Scientist: The target is an AraC effector-binding domain-containing protein from Thalassotalea marina: MPIEQEKFTVSIINLPDIQVATLRHIGDPNNVMTTVGKFIEWRRQYHTPPSVSDTYNLLYADPDDVEPQDYQFDICAQTDQPIENQDYGVFTQKIAGGRYAMLKFTGPDSQLSYPLSYLYGTWLEQQGHELRDAPCVIKRIKMFPDVPHHLTEIEILLPIN

The starting design is an 80-residue minibinder: DEDDDDFDELLKKFLKLLKKLVEEDGDDDDIKILRDSFDDFDFYMWLYWNFYENGKFTFYIGNYEITVDNLDITIRKRER

In silico complex, binder last:
């Protein structure tokens, strides 16, 4: 039975290490889409479209909680090969494996504050889990236009001990 | 970079068209969704991919059919 008072179901899962090619945005949150465009250009040139390489985002802070120049947002594509050329500023990192709280969310990014507030403000406190020193991970599962925009689906992955 | 300037031009044309739609039908829920879509990661990524991979493409937000042909944008409201 779903819990009547809760909007979201959270599962605890274990992930392997995930190797990703990354373009890191540092700066004004309003300029993230310029960084996204640069990463997509890189994905085109190196043939890593979303249909063959899973897309991840790494969230380090609420944009409202940091100065714009300190805001960081990592845009990632899964890769089997380490990146040796950094002309675009793309580098290889690993999303650390281990235990994650997973929340599957259906809806537009403009509504992301709801599941995130639940995870950080309610679920984490009530369950007694502690965060690892690692970013929150967004895995992009169903994307426009494969589904209507309001039915896009992501997994929010919160690293826990 | 000349290729990046072309996509920027498409976005500028979208913003002008959105401004007109908001002035004509600003309370329309589909117009609000279309306007908000440009802040969503997956929509922006898909638009960028299609702009450079396809010469012409069509997509839907609610009752609106949007066709992009290079830098030309056509928006039609579908009947319910």
């Amino acid at each position: 039975m779903p819990i009547e008072q809760e909007k979201f179901t959270v599962s605890i899962i274990n992930l392997p290490d995930i190797q990703v090619a990354t373009l890191r945005h540092i700066g004004d949150p309003n300029n993230v889409m310029t960084t996204v465009g640069k990463f997509i250009e890189w994905r085109r040139q190196y043939h890593t479209p979303p249909s063959v390489s899973d897309t991840y985002n790494l969230l380090y802070a609420d944009p409202d909680d940091v100065e714009p120049q300190d805001y960081q947002f990592d845009i990632c594509a899964q890769t089997d090969q380490p990146i040796e050329n950094q002309d675009y500023g793309v580098f290889t990192q690993k999303i650390a494996g281990g235990r994650y709280a997973m929340l599957k969310f259906t809806g537009p990014d403009s509504q992301l504050s709801y599941p995130l507030s639940y995870l950080y403000g309610t679920w984490l406190e009530q369950q007694g889990h502690e965060l690892r020193d690692a970013p929150c991970v967004i895995k992009r599962i169903k994307m426009f236009p494969d589904v209507p925009h309001h039915l896009t689906e992501i997994e929010i992955l919160l690293p826990i001990n | 970079d000349e290729d990046d300037d072309d996509f920027d031009e498409l976005l500028k044309k979208f913003l002008k068209l959105l401004k007109k739609l908001v002035e004509e039908d600003g309370d329309d829920d589909d117009i609000k969704i279309l306007r908000d879509s440009f802040d969503d990661f997956d929509f922006y990524m898909w638009l960028y991919w299609n702009f450079y991979e396809n010469g012409k493409f069509t997509f839907y937000i609610g009752n609106y059919e949007i066709t992009v042909d290079n830098l030309d944008i056509t928006i039609r409201k579908r009947e319910r």

Which site are we looking at?

Colleague: On the target, it includes a helical stretch from Met33 to Arg44, strand residues such as Asn57 and Arg140, and loops carrying Pro50, Asp109, Phe144 and His149. All structures here come from models, and the binding effects are predicted by scoring their interfaces, not measured. The starting design, our first incumbent, has no reliable placement on the target.

Scientist: What happens with Phe41 to Tyr and Met45 to Trp, in the binder's third helix?

Colleague: The predicted effect is negative. The mutations add a hydroxyl and a bulky ring, but neither design docks convincingly, so contacts cannot explain it.

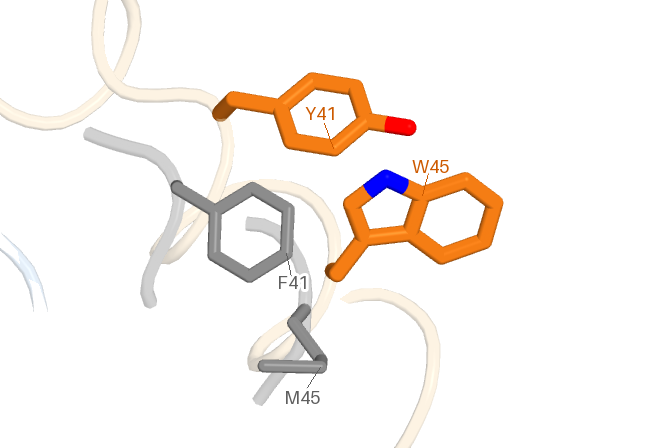
Phe41 to Tyr and Met45 to Trp, the old binder overlaid on the new pose, with old side chains gray, new ones orange and no target residue (blue in close-ups) near enough to draw. These views use one predicted model apiece and draw its polar contacts as dashes; the description keeps to bonds found in a majority of the models.

Scientist: And Phe41 to Tyr with Tyr48 to Trp, plus Phe38 to Ser in the second helix?

Colleague: That mutant is inferior by the score. Its position also remains uncertain, so no mutation can be singled out.

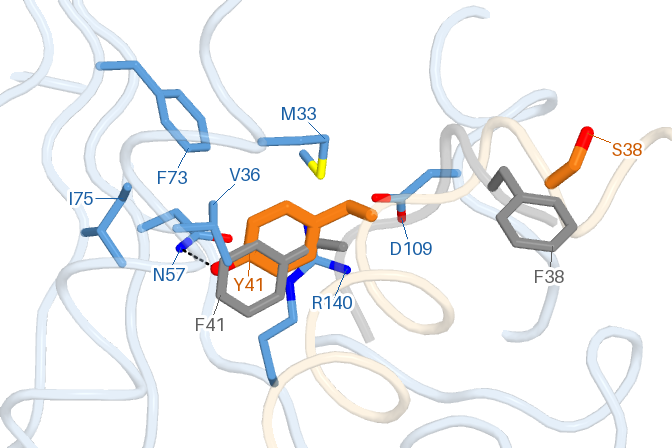
Phe41 to Tyr and Phe38 to Ser, with target residues including Met33, Val36 and Arg140.

Scientist: How about Glu53 to Met in the third helix and Phe59 to Tyr in the first strand?

Colleague: It is a poorer predicted binder. It drops a charge and adds a hydroxyl, still without a dependable interface to interpret.

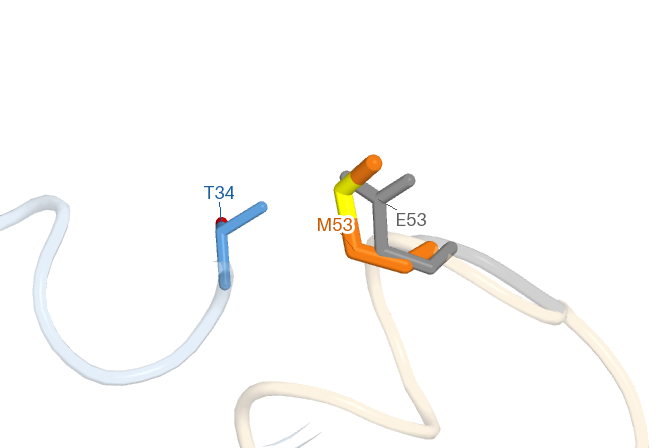
Glu53 to Met, the old binder overlaid on the new pose, with target Thr34.

Scientist: What about Phe41 to Gln and Tyr44 to Phe?

Colleague: The pair is computed to be unfavorable. One position becomes more polar and the other less, and the docking stays unresolved. The starting design remains the incumbent.

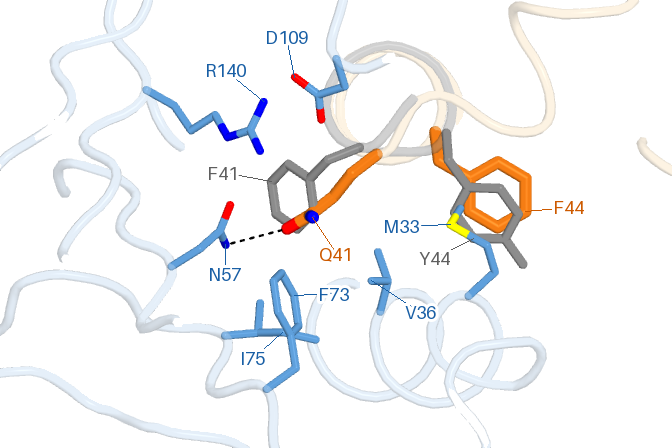
Phe41 to Gln and Tyr44 to Phe, with target residues including Met33, Val36 and Asn57.

Scientist: Ile33 to Glu in the second helix, with Glu65 to Lys in the second strand?

Colleague: The predicted effect is positive, and this becomes the incumbent. There is now a credible pose, with binder Glu33 against target His149, whose polar ring plausibly suits a carboxylate. Lys65 makes no consistent contact, although the two mutations aren't tested separately.

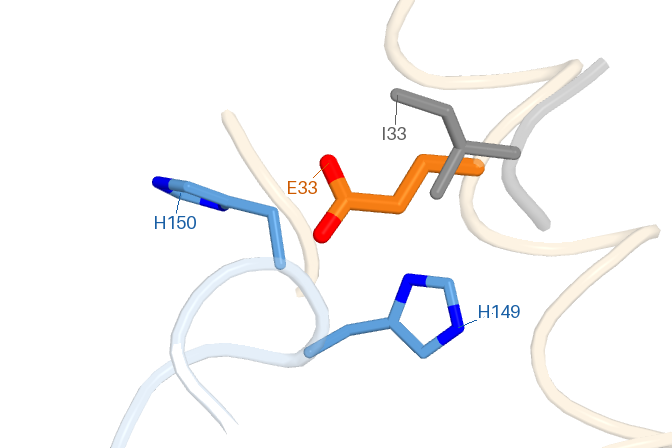
Ile33 to Glu, with target His149 and His150.

Scientist: From there, what do Asp40 to Ser, Phe43 to Met and Trp49 to His do?

Colleague: They make a poorer predicted binder, and the pose becomes uncertain. In the incumbent, loop residue Asp40 hydrogen-bonds to target His149 and the Asp109 backbone. Binder Phe43 rests on target Phe144, while Trp49 covers target Ile40, Arg43, Arg44, Pro49 and Pro50. Smaller side chains may fail to span those distances.

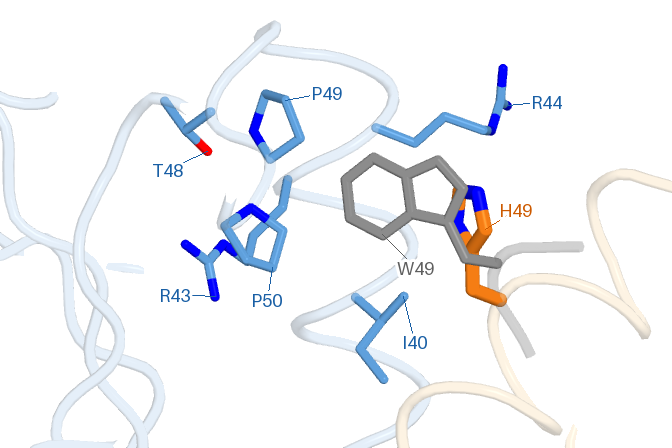
Trp49 to His, with target residues including Ile40, Arg43, Arg44 and Pro50.

Scientist: And Asp40 to His, Asp42 to Ile and Tyr48 to His?

Colleague: That is computed to be strongly unfavorable, with no trustworthy placement. Binder Asp42 normally hydrogen-bonds to the backbone of target Phe144, which an isoleucine side chain cannot do. The mutant also gives up Asp40's carboxylate and shrinks the ring lying along target Gly37, Ile40 and Glu41. Any of these could contribute.

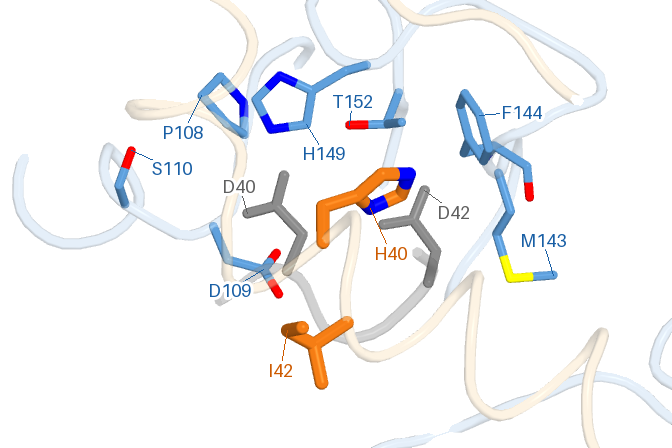
Asp40 to His and Asp42 to Ile, overlaid on the earlier pose, with target residues including Asp109, Phe144 and His149.

Scientist: What about Glu33 to Arg, Phe41 to Tyr and Tyr48 to Arg?

Colleague: By the score it is far inferior, and it no longer docks reliably. The charge beside target His149 reverses, and a flexible cation replaces Tyr48's flat ring. Binder Phe41 sits among target Val36, Thr55, Ile75 and Arg140, where an added hydroxyl might not fit.

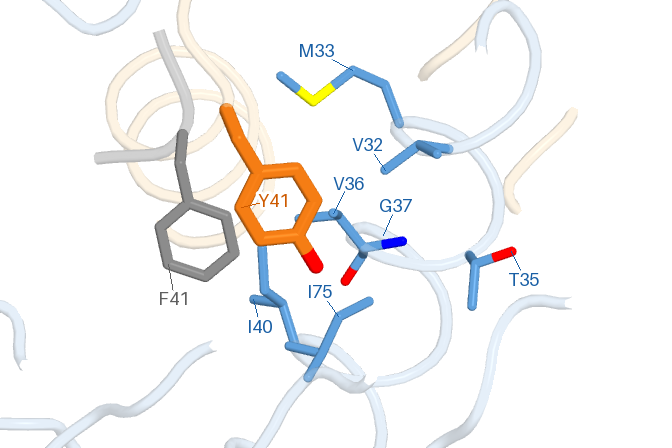
Phe41 to Tyr, overlaid on the earlier pose, with target residues including Met33, Val36 and Ile75.

Scientist: Trp46 to Val and Tyr52 to Trp, both in the third helix?

Colleague: The predicted effect is strongly negative, and the placement is again doubtful. Binder Trp46 lies against target Phe144 and Pro145, and valine probably covers them poorly. The bulkier ring at 52, where tyrosine meets target Arg44, could also matter.

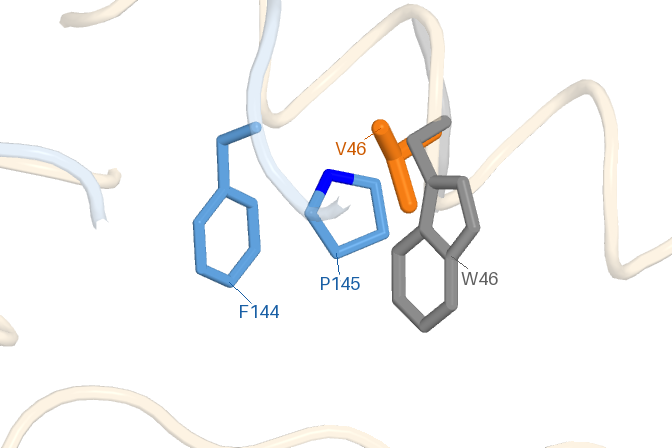
Trp46 to Val, with target Phe144 and Pro145.

Scientist: How does loop mutation Asp39 to Leu fare, with Phe43 to Trp and Tyr52 to Phe?

Colleague: It gives a much poorer predicted binder with no settled pose. Binder Asp39 only grazes target Met33 and Asp109, so leucine there may be left exposed. Trp43 might crowd target Phe144, and position 52 loses its hydroxyl near target Arg44. The contacts don't identify a cause.

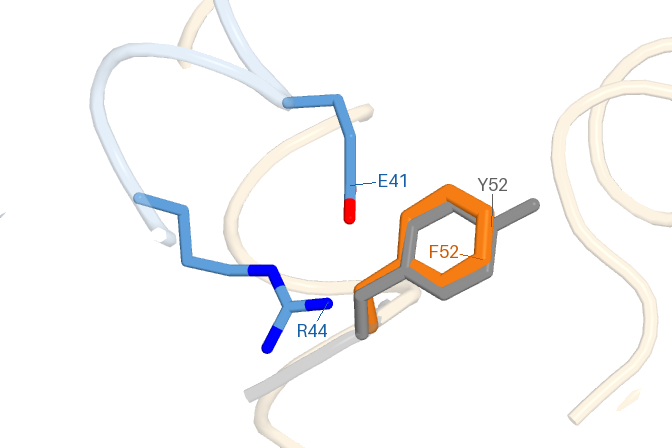
Tyr52 to Phe, with target Glu41 and Arg44.

Scientist: What about Asp8 to Gln in the first helix, with Phe41 to Met and Tyr52 to Leu?

Colleague: The combination is computed to be unfavorable, though it stays docked. Position 8 has no lasting contact either way. Met41 keeps target Val36 and Arg140 but trades Thr55 and Ile75 for Phe73. Leu52 adds target Ile40, Glu41 and a backbone hydrogen bond to Arg44. Meanwhile binder Tyr44 loses target Val36, Met45 shifts from target Pro50 and Met143 to Val36, and binder Asp1 nears the like-charged target Glu41. Those shifts may outweigh the gains.

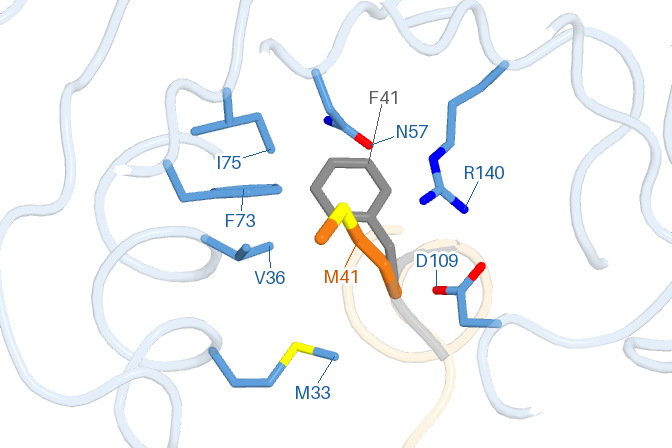
Phe41 to Met, with target residues including Val36, Phe73, Ile75 and Arg140.

Scientist: Asp1 to Ser at the terminus, and Ile66 to Val in the second strand?

Colleague: This mutant is inferior by the score, and its docking becomes uncertain. Neither original residue consistently touches the target, so the contacts offer no explanation.

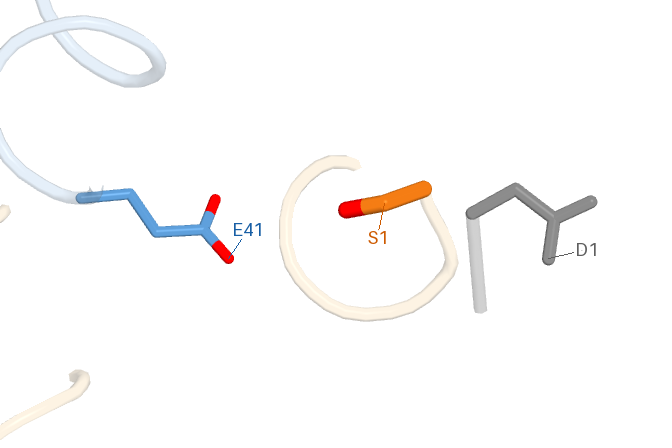
Asp1 to Ser, with target Glu41.

Scientist: And Asp4 to Phe in the first helix, Trp46 to Phe, and Ile61 to Met in the first strand?

Colleague: That is a better predicted binder, and it takes over as incumbent. Asp4 has no regular partner, whereas Phe4 lies on target Gly37, Lys38 and Glu41. Glycine leaves room for a ring against the helix, which may be the gain. Binder Phe46 retains target Phe144 and Pro145, and Met61 retains Phe144.

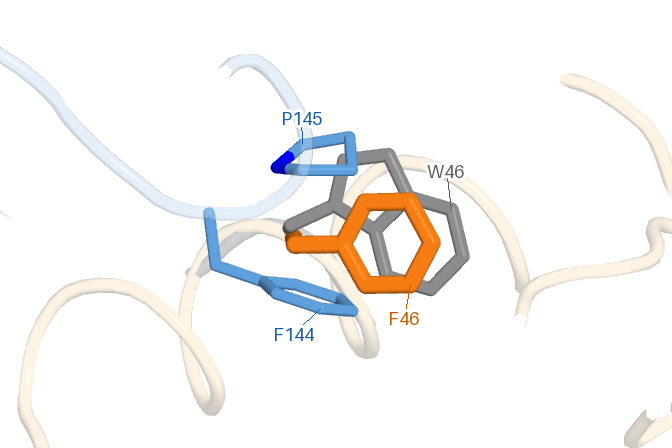
Trp46 to Phe, with target Phe144 and Pro145.

Scientist: What about Tyr44 to Phe, Tyr52 to Leu and Ile66 to Val?

Colleague: Together they are computed to be favorable, and all are carried forward. Phe44 gives up a hydrogen bond to the target's Met33 backbone, but keeps touching Met33 and Val36 and adds Ile40, a nonpolar patch that should suit it. Leu52 adds target Glu41 and a backbone hydrogen bond to Arg44, although binder Glu53 loses its salt bridge to that arginine. Val66 stays out of the interface. Each mutation appears in an earlier losing mutant, so context seems to matter.

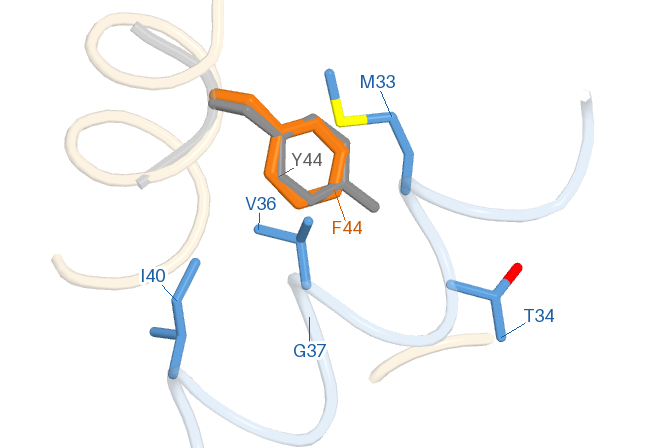
Tyr44 to Phe, with target residues including Met33, Val36 and Ile40.

Scientist: Met45 to Trp, with Tyr60 to Phe in the first strand?

Colleague: The predicted effect is negative. Trp45 keeps target Ile40 and Pro50 and reaches Val36, Phe39 and Arg43, but loses Met143. Binder Glu33 also loses its hydrogen bond to target His149, while position 60 just brushes target Phe144 either way. Perhaps the larger ring nudges the binder out of position.

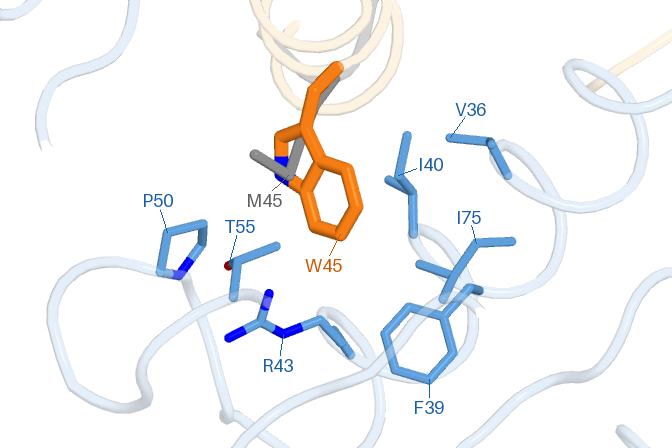
Met45 to Trp, with target residues including Val36, Phe39, Ile40 and Pro50.

Scientist: How about Asp1 to Ser with Phe41 to Gln?

Colleague: This one is superior by the score and becomes the incumbent. Binder Asp1 now sits near target Glu41, and serine replaces that likely repulsion with a hydrogen bond. Gln41 loses target Thr55 and Ile75, but gains Met33 and a hydrogen bond to Asn57, suggesting this pocket accepts a polar tip. Binder Glu33 now bonds to the backbone of target His149. Both mutations appear in earlier losers, and neither can be credited alone.

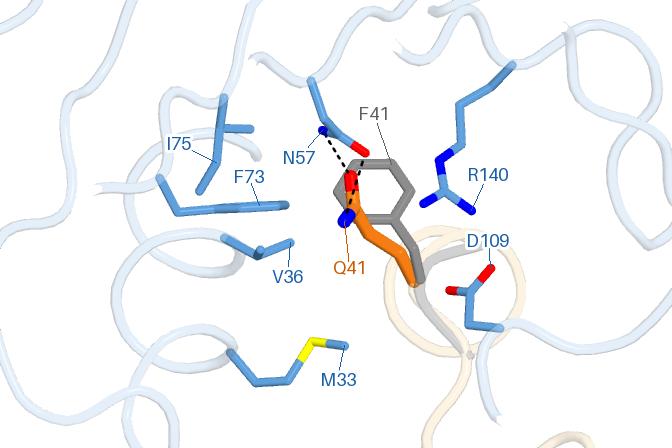
Phe41 to Gln, with target residues including Met33, Val36, Asn57 and Arg140.

Scientist: And Asp42 to Asn, with Asn63 to Lys in a loop?

Colleague: The result is a poorer predicted binder. Asn42 still touches target Met143 but loses the hydrogen bond to the Phe144 backbone, plausibly because a neutral amide is a weaker acceptor than a carboxylate. Binder Asp40 also loses target Pro108, and Gln41 loses target Arg140. Position 63 has no stable contact in either design.

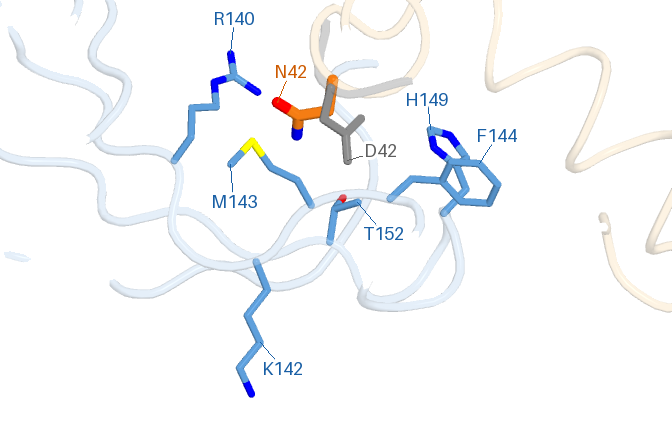
Asp42 to Asn, with target residues including Arg140, Met143 and Phe144.

Scientist: Which design comes out best overall?

Colleague: The incumbent that adds Ser1 and Gln41. It is a far better predicted binder than the start, with a confidently modelled interface: SEDFDDFDELLKKFLKLLKKLVEEDGDDDDIKELRDSFDDQDFFMFLYWNFLENGKFTFYMGNYKVTVDNLDITIRKRER

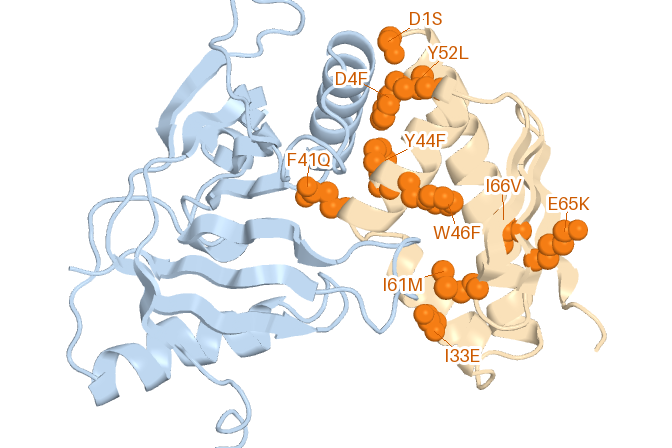
The final complex, with the target pale blue, the binder pale orange and side chains that differ from the start as orange spheres.

Scientist: So what does this target want from a binder?

Colleague: The predictions favor a largely nonpolar third helix along the target's helix: binder Phe44 against target Met33 and Val36, Met45 against Ile40 and Pro50, Tyr48 over Gly37, and Trp49 and Leu52 by Arg44. Binder Phe4 extends that face, while Phe43, Phe46, Phe59 and Met61 surround target Phe144.

They also favor well-placed polar groups: binder Glu33 and Asp40 at target His149, Asp42 at the Phe144 backbone, Gln41 at Asn57, and a neutral Ser1 by Glu41. Binder Glu53's salt bridge to target Arg44 is also present in the final model.

They disfavor replacing the carboxylates at binder positions 33, 40 and 42, tyrosine at 41, tryptophan at 43 or 45, valine at 46, and swapping out the large rings at 48 and 49. Every mutation comes with others, so these are tendencies rather than isolated effects.